A nanobody against an SH3b domain-containing protein

The starting design was a 117-residue nanobody that sat against its target, an SH3b domain-containing protein from Alphaproteobacteria, using all three CDR loops and part of its framework. Every structure and effect described here was computed from models of the interface, and none was measured.

Target sequence: MISGEKMKFPLKPLYAASFLAFGGIATPVLSNELDVEITETGGDGQIATCASSRVGGLNPNGDGFLAIRSGPGTQYRKIGELHNGEVVYVYEQRGQWAGVVYRTDRVGCGATQTRTVTHPSRGWVHTNWLRDLAG

Starting nanobody: QVQLQESGGGLVQAGGSLRLSCKASGITSSIYTTTWYRQAPGKERELVALITNEGDTYTVDSVKGRFTISRDNVQNTVYLEMNNLKPEDTAVYYCNALTDYDPKSYWGQGTQVTVSS

In silico complex, binder last:
Amino acid sequence: MISGEKMKFPLKPLYAASFLAFGGIATPVLSNELDVEITETGGDGQIATCASSRVGGLNPNGDGFLAIRSGPGTQYRKIGELHNGEVVYVYEQRGQWAGVVYRTDRVGCGATQTRTVTHPSRGWVHTNWLRDLAG
Amino acid sequence: QVQLQESGGGLVQAGGSLRLSCKASGITSSIYTTTWYRQAPGKERELVALITNEGDTYTVDSVKGRFTISRDNVQNTVYLEMNNLKPEDTAVYYCNALTDYDPKSYWGQGTQVTVSS
């Protein structure tokens, strides 16, 4: 919510309004909308455009989870949880927050053009509990 | 550098129990996280439970209270104890090892679990 704040949305409500908004009974699509989208900055094809990290350092006597949020800050709604040992793929960092994809073995880190990350298991996490993996 | 062998799958009636084993060999001291995944026909592979080399565990809500993950460091084996099995638990179960020094992960070949009603 910080630096990109002035970017009030362009205009047309283009969200997937056309995609099946009604008639469902459950609401299973919890991870397909973020308040702040994650950007993958395109590279030159030689350097990876994402980095892998693992969740670590969570207090075993506390809640034991790392909140996944809809945007880069504690003011954004919590949309999920991660736990020590899980792998995430970091595509963007804004301050102390990382835009990640998680719980998947299918990630692409070779974009040559800047694009929005659309993976359904995506969100923002605080970097205090991320540990970089060598790569 | 790490090889994984799953075992313990089979056919069991609903309400029954199975214990899956994931035995690691090779440079097993490099393993940080061992994770059980499962894949039902026509579905994507999904996480079930994990355990870290520090003993932290996590089990997804759909099987919490029924499945327990544990590790035997002497045998280099991670277990998934599955109780009160339901037909929806039917899947191929895979173990995966994440090492500390390489973002690559290692997979076993999988073991079939079939729960009949």
């Amino acid at each position: 919510m910080i630096s990109g704040e002035k970017m009030k949305f362009p205009l047309k409500p283009l969200y997937a309004a056309s995609f099946l908004a009604f008639g469902g009974i459950a609401t299973p699509v919890l991870s397909n909308e973020l308040d702040v989208e994650i950007t993958e900055t395109g590279g030159d094809g030689q350097i990876a455009t994402c980095a892998s990290s693992r969740v670590g350092g969570l207090n075993p006597n506390g809640d034991g989870f790392l909140a996944i949020r809809s945007g880069p800050g504690t003011q954004y709604r919590k949309i999920g949880e991660l736990h020590n040992g899980e792998v995430v793929y970091v595509y963007e960092q804004r301050g102390q927050w990382a835009g990640v994809v998680y719980r998947t073995d299918r990630v692409g880190c070779g974009a040559t053009q800047t694009r929005t990350v659309t993976h359904p298991s995506r969100g923002w996490v605080h970097t205090n509990w991320l540990r970089d993996l060598a790569g | 550098q790490v090889q994984l062998q799953e075992s313990g799958g089979g056919l069991v009636q609903a309400g029954g129990s199975l214990r899956l084993s994931c035995k690691a060999s090779g440079i097993t001291s490099s393993i940080y996280t061992t994770t059980w995944y499962r894949q039902a026909p026509g579905k994507e592979r999904e996480l079930v439970a994990l355990i870290t080399n520090e003993g932290d565990t996590y089990t997804v809500d759909s099987v919490k209270g029924r499945f327990t993950i544990s590790r035997d460091n002497v045998q280099n084996t991670v277990y998934l104890e599955m109780n009160n099995l339901k037909p929806e638990d039917t899947a191929v179960y895979y173990c995966n090892a994440l090492t500390d020094y390489d973002p690559k992960s290692y997979w076993g070949q999988g073991t079939q679990v079939t729960v009949s009603s």

Numbering runs sequentially along each chain and follows no antibody scheme. In the nanobody's CDR1, Y32 lay against target R54 and hydrogen-bonded to it, while T33 rested on target G85 and bonded to its backbone. In CDR2, L50 packed against target E86, D56 hydrogen-bonded to target N84, and Y58 leaned on target H83. In CDR3, L98 covered target V87 and L133, and D100 formed a salt bridge with target R54. Framework residues R45 and W107 met target D105, by a salt bridge and by packing respectively.

Substitutions were made in the nanobody, and each variant was built from and compared with the best design so far, called the reference.

The first variant carried Y101F in CDR3, where the tyrosine only grazed target A134. Predicted binding improved, and the variant became the reference. The phenylalanine grazed A134 in the same way, so the contacts do not explain the gain, although the hydroxyl was evidently dispensable.

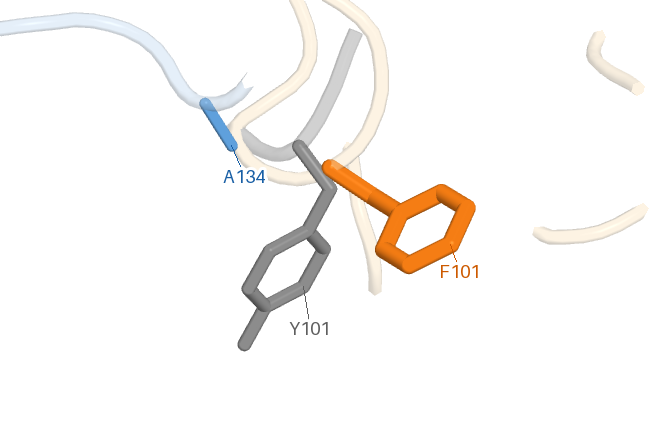
Y101F is shown near target A134, with the old side chain in gray, the new one in orange and target residues in blue. Dashes in these pictures mark polar contacts in a single prediction; the discussion ignores those that don't recur across predictions.

The next variant combined L98I and P103I in CDR3. The leucine had packed against target V87 and L133, and the proline against target A134. Together they reduced predicted binding, and the variant could not be placed on the target with confidence. Isoleucine branches closer to the backbone than leucine and lacks proline's constraining ring, so either substitution might have disturbed the loop.

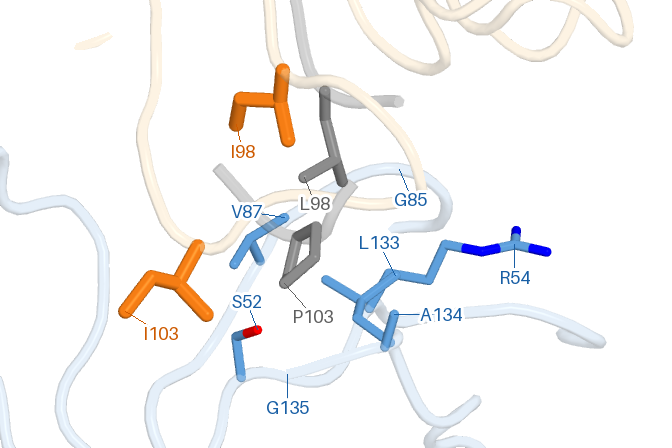
L98I and P103I are shown with nearby target residues, including V87, L133 and A134.

Y58F in CDR2 was paired with T99H in CDR3. The tyrosine had rested on target H83, whereas the threonine only brushed target L133. Predicted binding fell sharply, and no reliable pose emerged. The loss of the tyrosine hydroxyl or the bulk of the histidine could have been responsible, but the pair does not separate them.

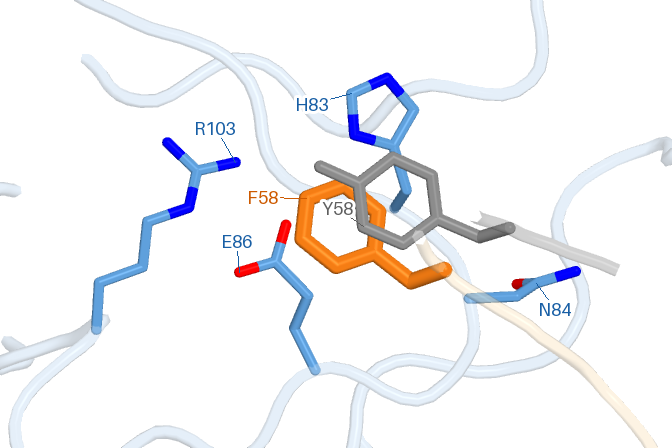
Y58F is shown with target H83, N84, E86 and R103.

L50D replaced the CDR2 leucine that lay against target E86. The result was a large reduction in predicted binding, with the nanobody's position left uncertain. Aspartate probably brought a negative charge close to that of E86 while also removing nonpolar surface.

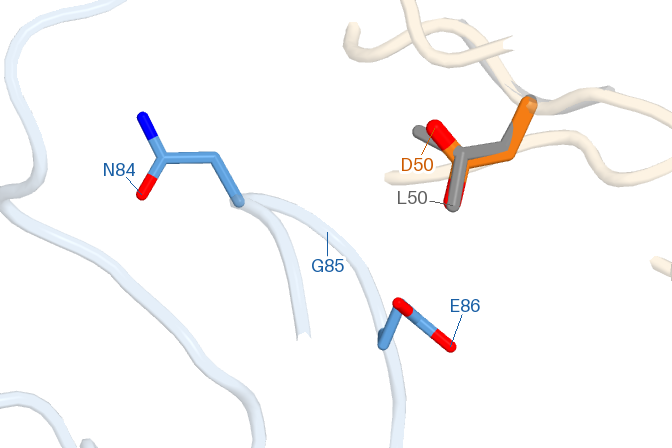
L50D is laid onto the reference pose beside target N84, G85 and E86.

T52S removed a methyl group from a CDR2 threonine that made only slight contact with target N84 and G85. Predicted binding was greatly reduced, and the model gave no trustworthy arrangement of the complex. Such faint contacts do not account for the loss, though the branched side chain may have helped hold CDR2 in shape.

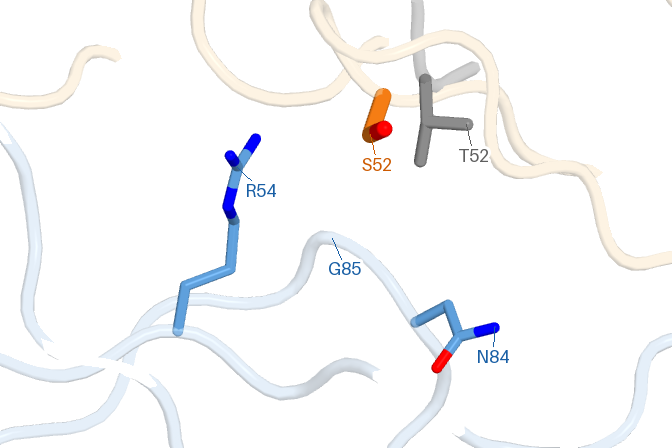
T52S is shown with target R54, N84 and G85.

Y58K, made alone, exchanged the ring resting on target H83 for a flexible, positively charged chain. This variant had much weaker predicted binding and no dependable pose. Lysine may have been a poor replacement for the tyrosine's flat, hydroxyl-bearing ring, and its charge may have been unwelcome near target R103.

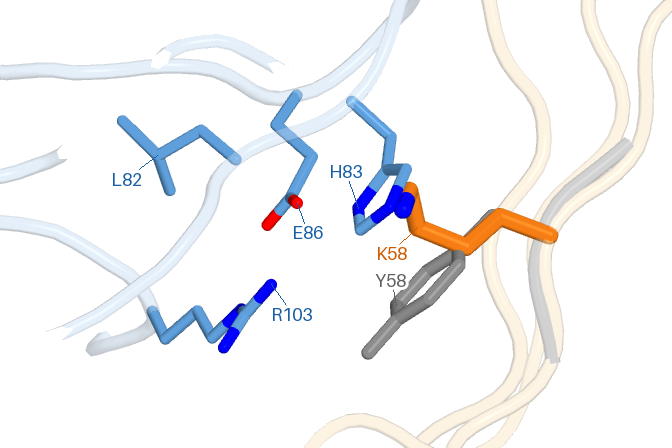
Y58K is laid onto the reference pose beside target L82, H83, E86 and R103.

D56F and L98Y introduced aromatic rings into CDR2 and CDR3. The aspartate had packed against and hydrogen-bonded to target N84, and the leucine had covered target V87 and L133. Predicted binding improved greatly, and both substitutions were carried into the new reference. F56 lay against target H83, while Y98 kept the contacts with V87 and L133 and added a hydrogen bond to target Y89.

The nanobody also shifted. Its E54 took over the packing and hydrogen bond at target N84, and its framework Y37 reached target D105. Its Y58 left target H83 and lay against target R103, Y32 lost its hydrogen bond to target R54, and T33 no longer packed against target G85. Both rings plausibly suited their surroundings, but neither substitution was tested alone, so the credit belongs to the pair and the rearrangement that accompanied it.

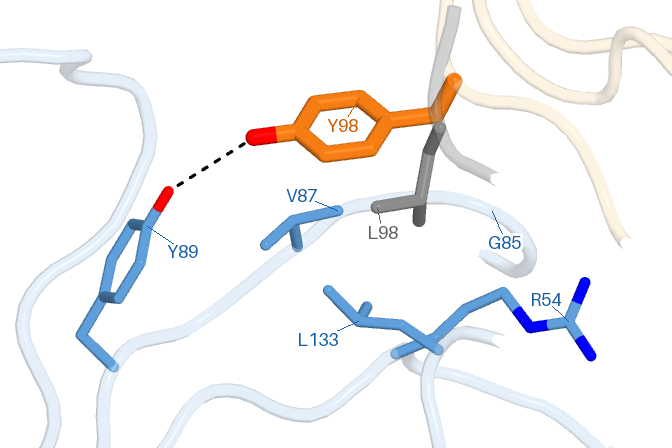
L98Y is shown with target R54, G85, V87, Y89 and L133.

Y58E and T99Y followed, changing the tyrosine now resting on target R103 and the threonine at the edge of target L133. A steep drop in predicted binding came with an unresolved pose. Glutamate might have paired with R103, but target E81 and E86 were also nearby. Every variant that replaced Y58 had fared poorly, suggesting that the whole tyrosine mattered, although only Y58K tested that position alone.

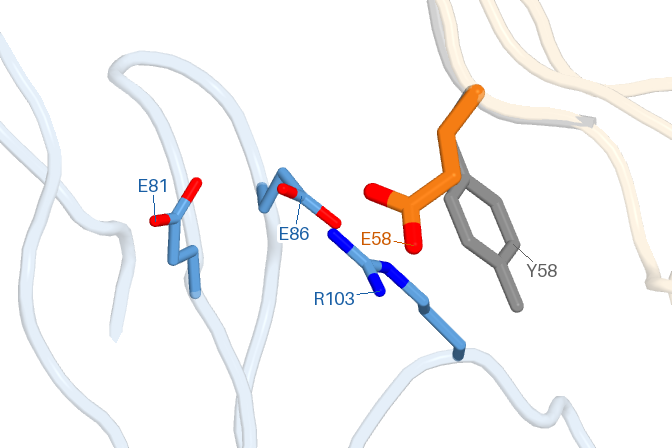
Y58E is laid onto the reference pose beside target E81, E86 and R103.

T33N altered the CDR1 threonine that still hydrogen-bonded to the backbone of target G85. Predicted binding was strongly reduced, and the complex could not be modelled with confidence. Asparagine can also form hydrogen bonds, but its more polar side chain lacks threonine's branch next to the backbone and may have fitted the space badly.

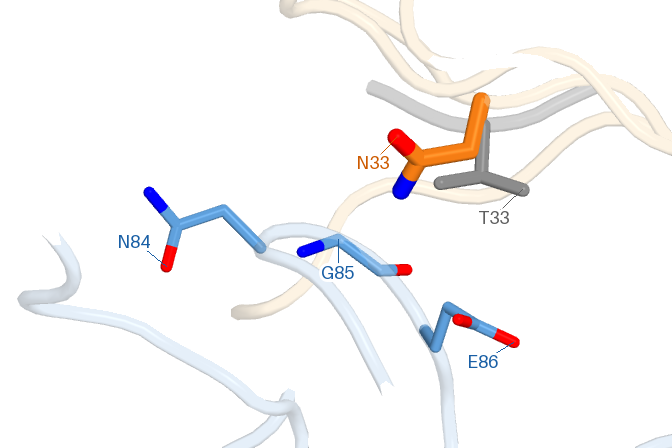
T33N is laid onto the reference pose beside target N84, G85 and E86.

T33I changed the same threonine, with its bond to the backbone of target G85, to a nonpolar residue. This improved predicted binding, and the variant became the reference. I33 packed against target G85 and E86, and nanobody D100 regained the salt bridge to target R54 seen in the starting design. Threonine and isoleucine both branch at the beta carbon, whereas asparagine does not, so shape and nonpolar packing probably mattered more here than the hydrogen bond. Glycine, having no side chain, leaves backbone exposed for such a residue to cover.

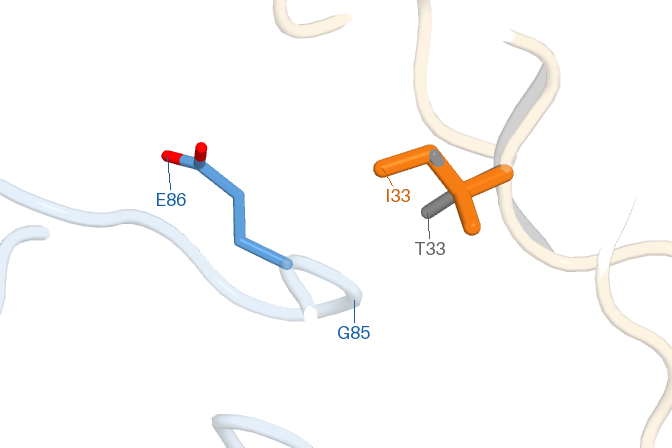
T33I is shown with target G85 and E86.

F56T put a small polar residue in place of the ring lying against target H83. Predicted binding dropped a long way, and no convincing pose was found. Threonine probably could not cover the histidine as phenylalanine had. This supported a role for F56 in the reference, without showing how much of the earlier gain it had supplied.

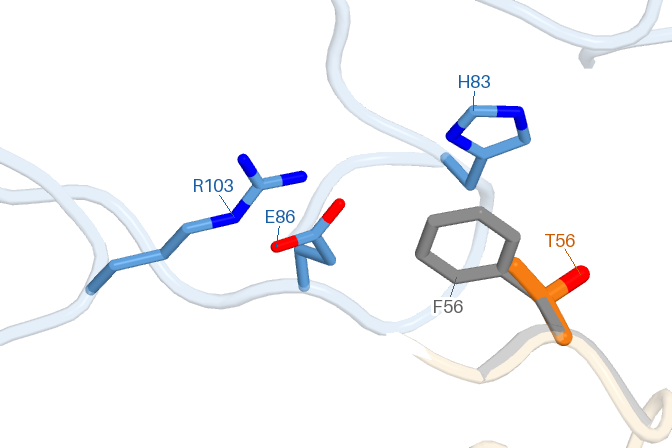
F56T is laid onto the reference pose beside target H83, E86 and R103.

L50I was combined with D100F. By now the leucine only lightly touched target E86 and R103, while the aspartate held the salt bridge to target R54 and a backbone-to-backbone hydrogen bond with target G135. The pair greatly reduced predicted binding and left the placement in doubt. Phenylalanine cannot form a salt bridge, which offers a likely explanation, but the altered branching at position 50 may also have contributed.

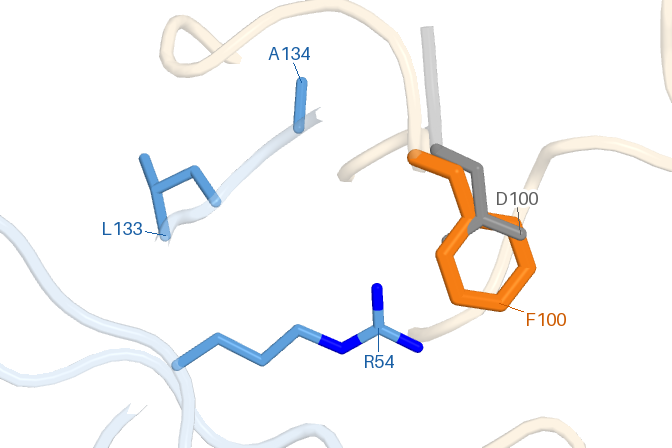
D100F is laid onto the reference pose beside target R54, L133 and A134.

Y98R and P103A were made together in CDR3. The tyrosine had covered target V87 and L133 and bonded to target Y89, and the proline had also rested on L133. Predicted binding was far weaker. In a shifted pose, R98 kept V87 and the hydrogen bond to Y89 but lost L133, and A103 only skimmed target A134 and G135. Nanobody T52 gained packing against target G85, while D100 lost its salt bridge to target R54. Keeping the bond to Y89 was thus insufficient, perhaps because neither new residue covered L133.

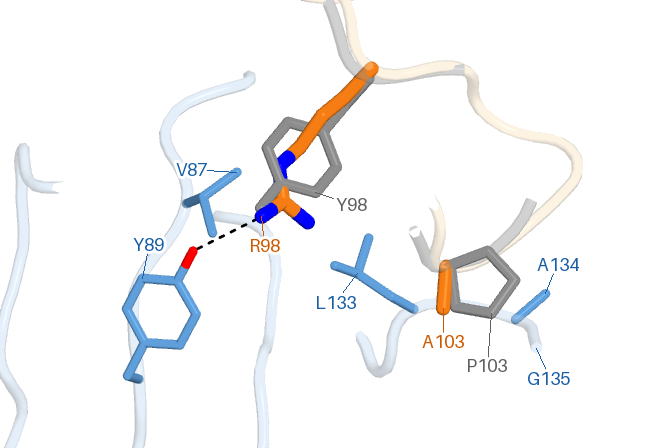
Y98R and P103A are shown with target V87, Y89, L133, A134 and G135.

P103W, on its own, placed a large ring system where the proline met target L133. It caused a large reduction in predicted binding. The tryptophan lay against target S52 instead, and the salt bridge between nanobody D100 and target R54 was lost. Since the variants with isoleucine and alanine here had also done worse, albeit with other substitutions present, proline may have held CDR3 in a shape that served both L133 and R54.

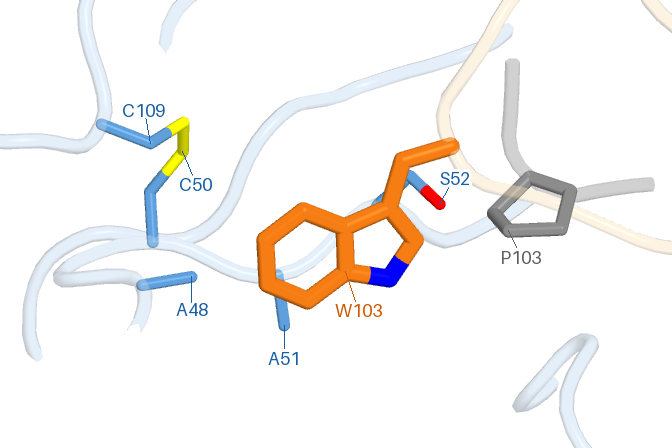
P103W is shown near target A48, C50, A51, S52 and C109, with the previous nanobody laid onto the new pose.

L50E changed the leucine lying in light contact with target E86 and R103. Predicted binding was sharply reduced, with no well-defined pose. As with L50D, repulsion from E86 or the burial of a charge may have outweighed any attraction to R103. A position can be sensitive to substitution even when its contacts are slight.

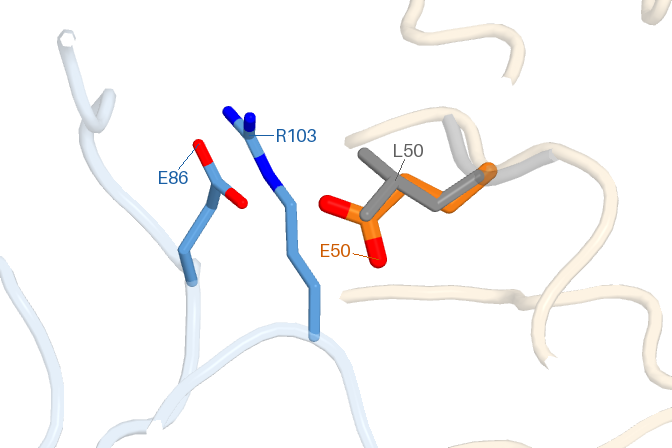
L50E is laid onto the reference pose beside target E86 and R103.

The best design overall carried T33I, D56F, L98Y and Y101F. Its predicted binding was greatly improved over the start, and its interface was modelled with confidence.

Final nanobody: QVQLQESGGGLVQAGGSLRLSCKASGITSSIYITTWYRQAPGKERELVALITNEGFTYTVDSVKGRFTISRDNVQNTVYLEMNNLKPEDTAVYYCNAYTDFDPKSYWGQGTQVTVSS

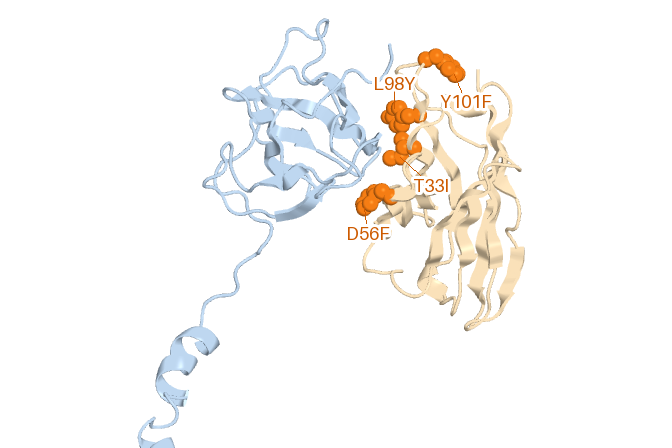
The final complex is shown with the target in pale blue, the nanobody in pale orange and the side chains that differ from the start as orange spheres.

For this target, the predictions favor nonpolar and aromatic packing supported by well-placed polar partners. They favor a tyrosine at nanobody position 98, covering target V87 and L133 and bonding to Y89, and an aromatic ring at 56 against target H83. Position 33 did best with a branched nonpolar side chain over target G85 and E86. An aspartate at 100 paired with target R54, a proline at 103 lay against target L133, and a tyrosine at 58 rested on target R103. Phenylalanine was preferred to tyrosine at 101.

Other contacts in the final model were never tested by substitution. Nanobody Y32 packed against target R54 and G85 and bonded to the backbone of L133, and nanobody E54 bonded to target N84. The framework's Y37, E44, R45, L47 and W107 met the target loop from R103 to R106, with salt bridges from R45 to D105 and from E44 to R106.

The predictions disfavor acids at nanobody position 50 beside target E86, asparagine at 33, serine at 52, a small polar residue at 56, lysine at 58 and tryptophan at 103. More broadly, they favor leaving intact the CDR3 arrangement that covers target L133 while keeping an acid within reach of target R54.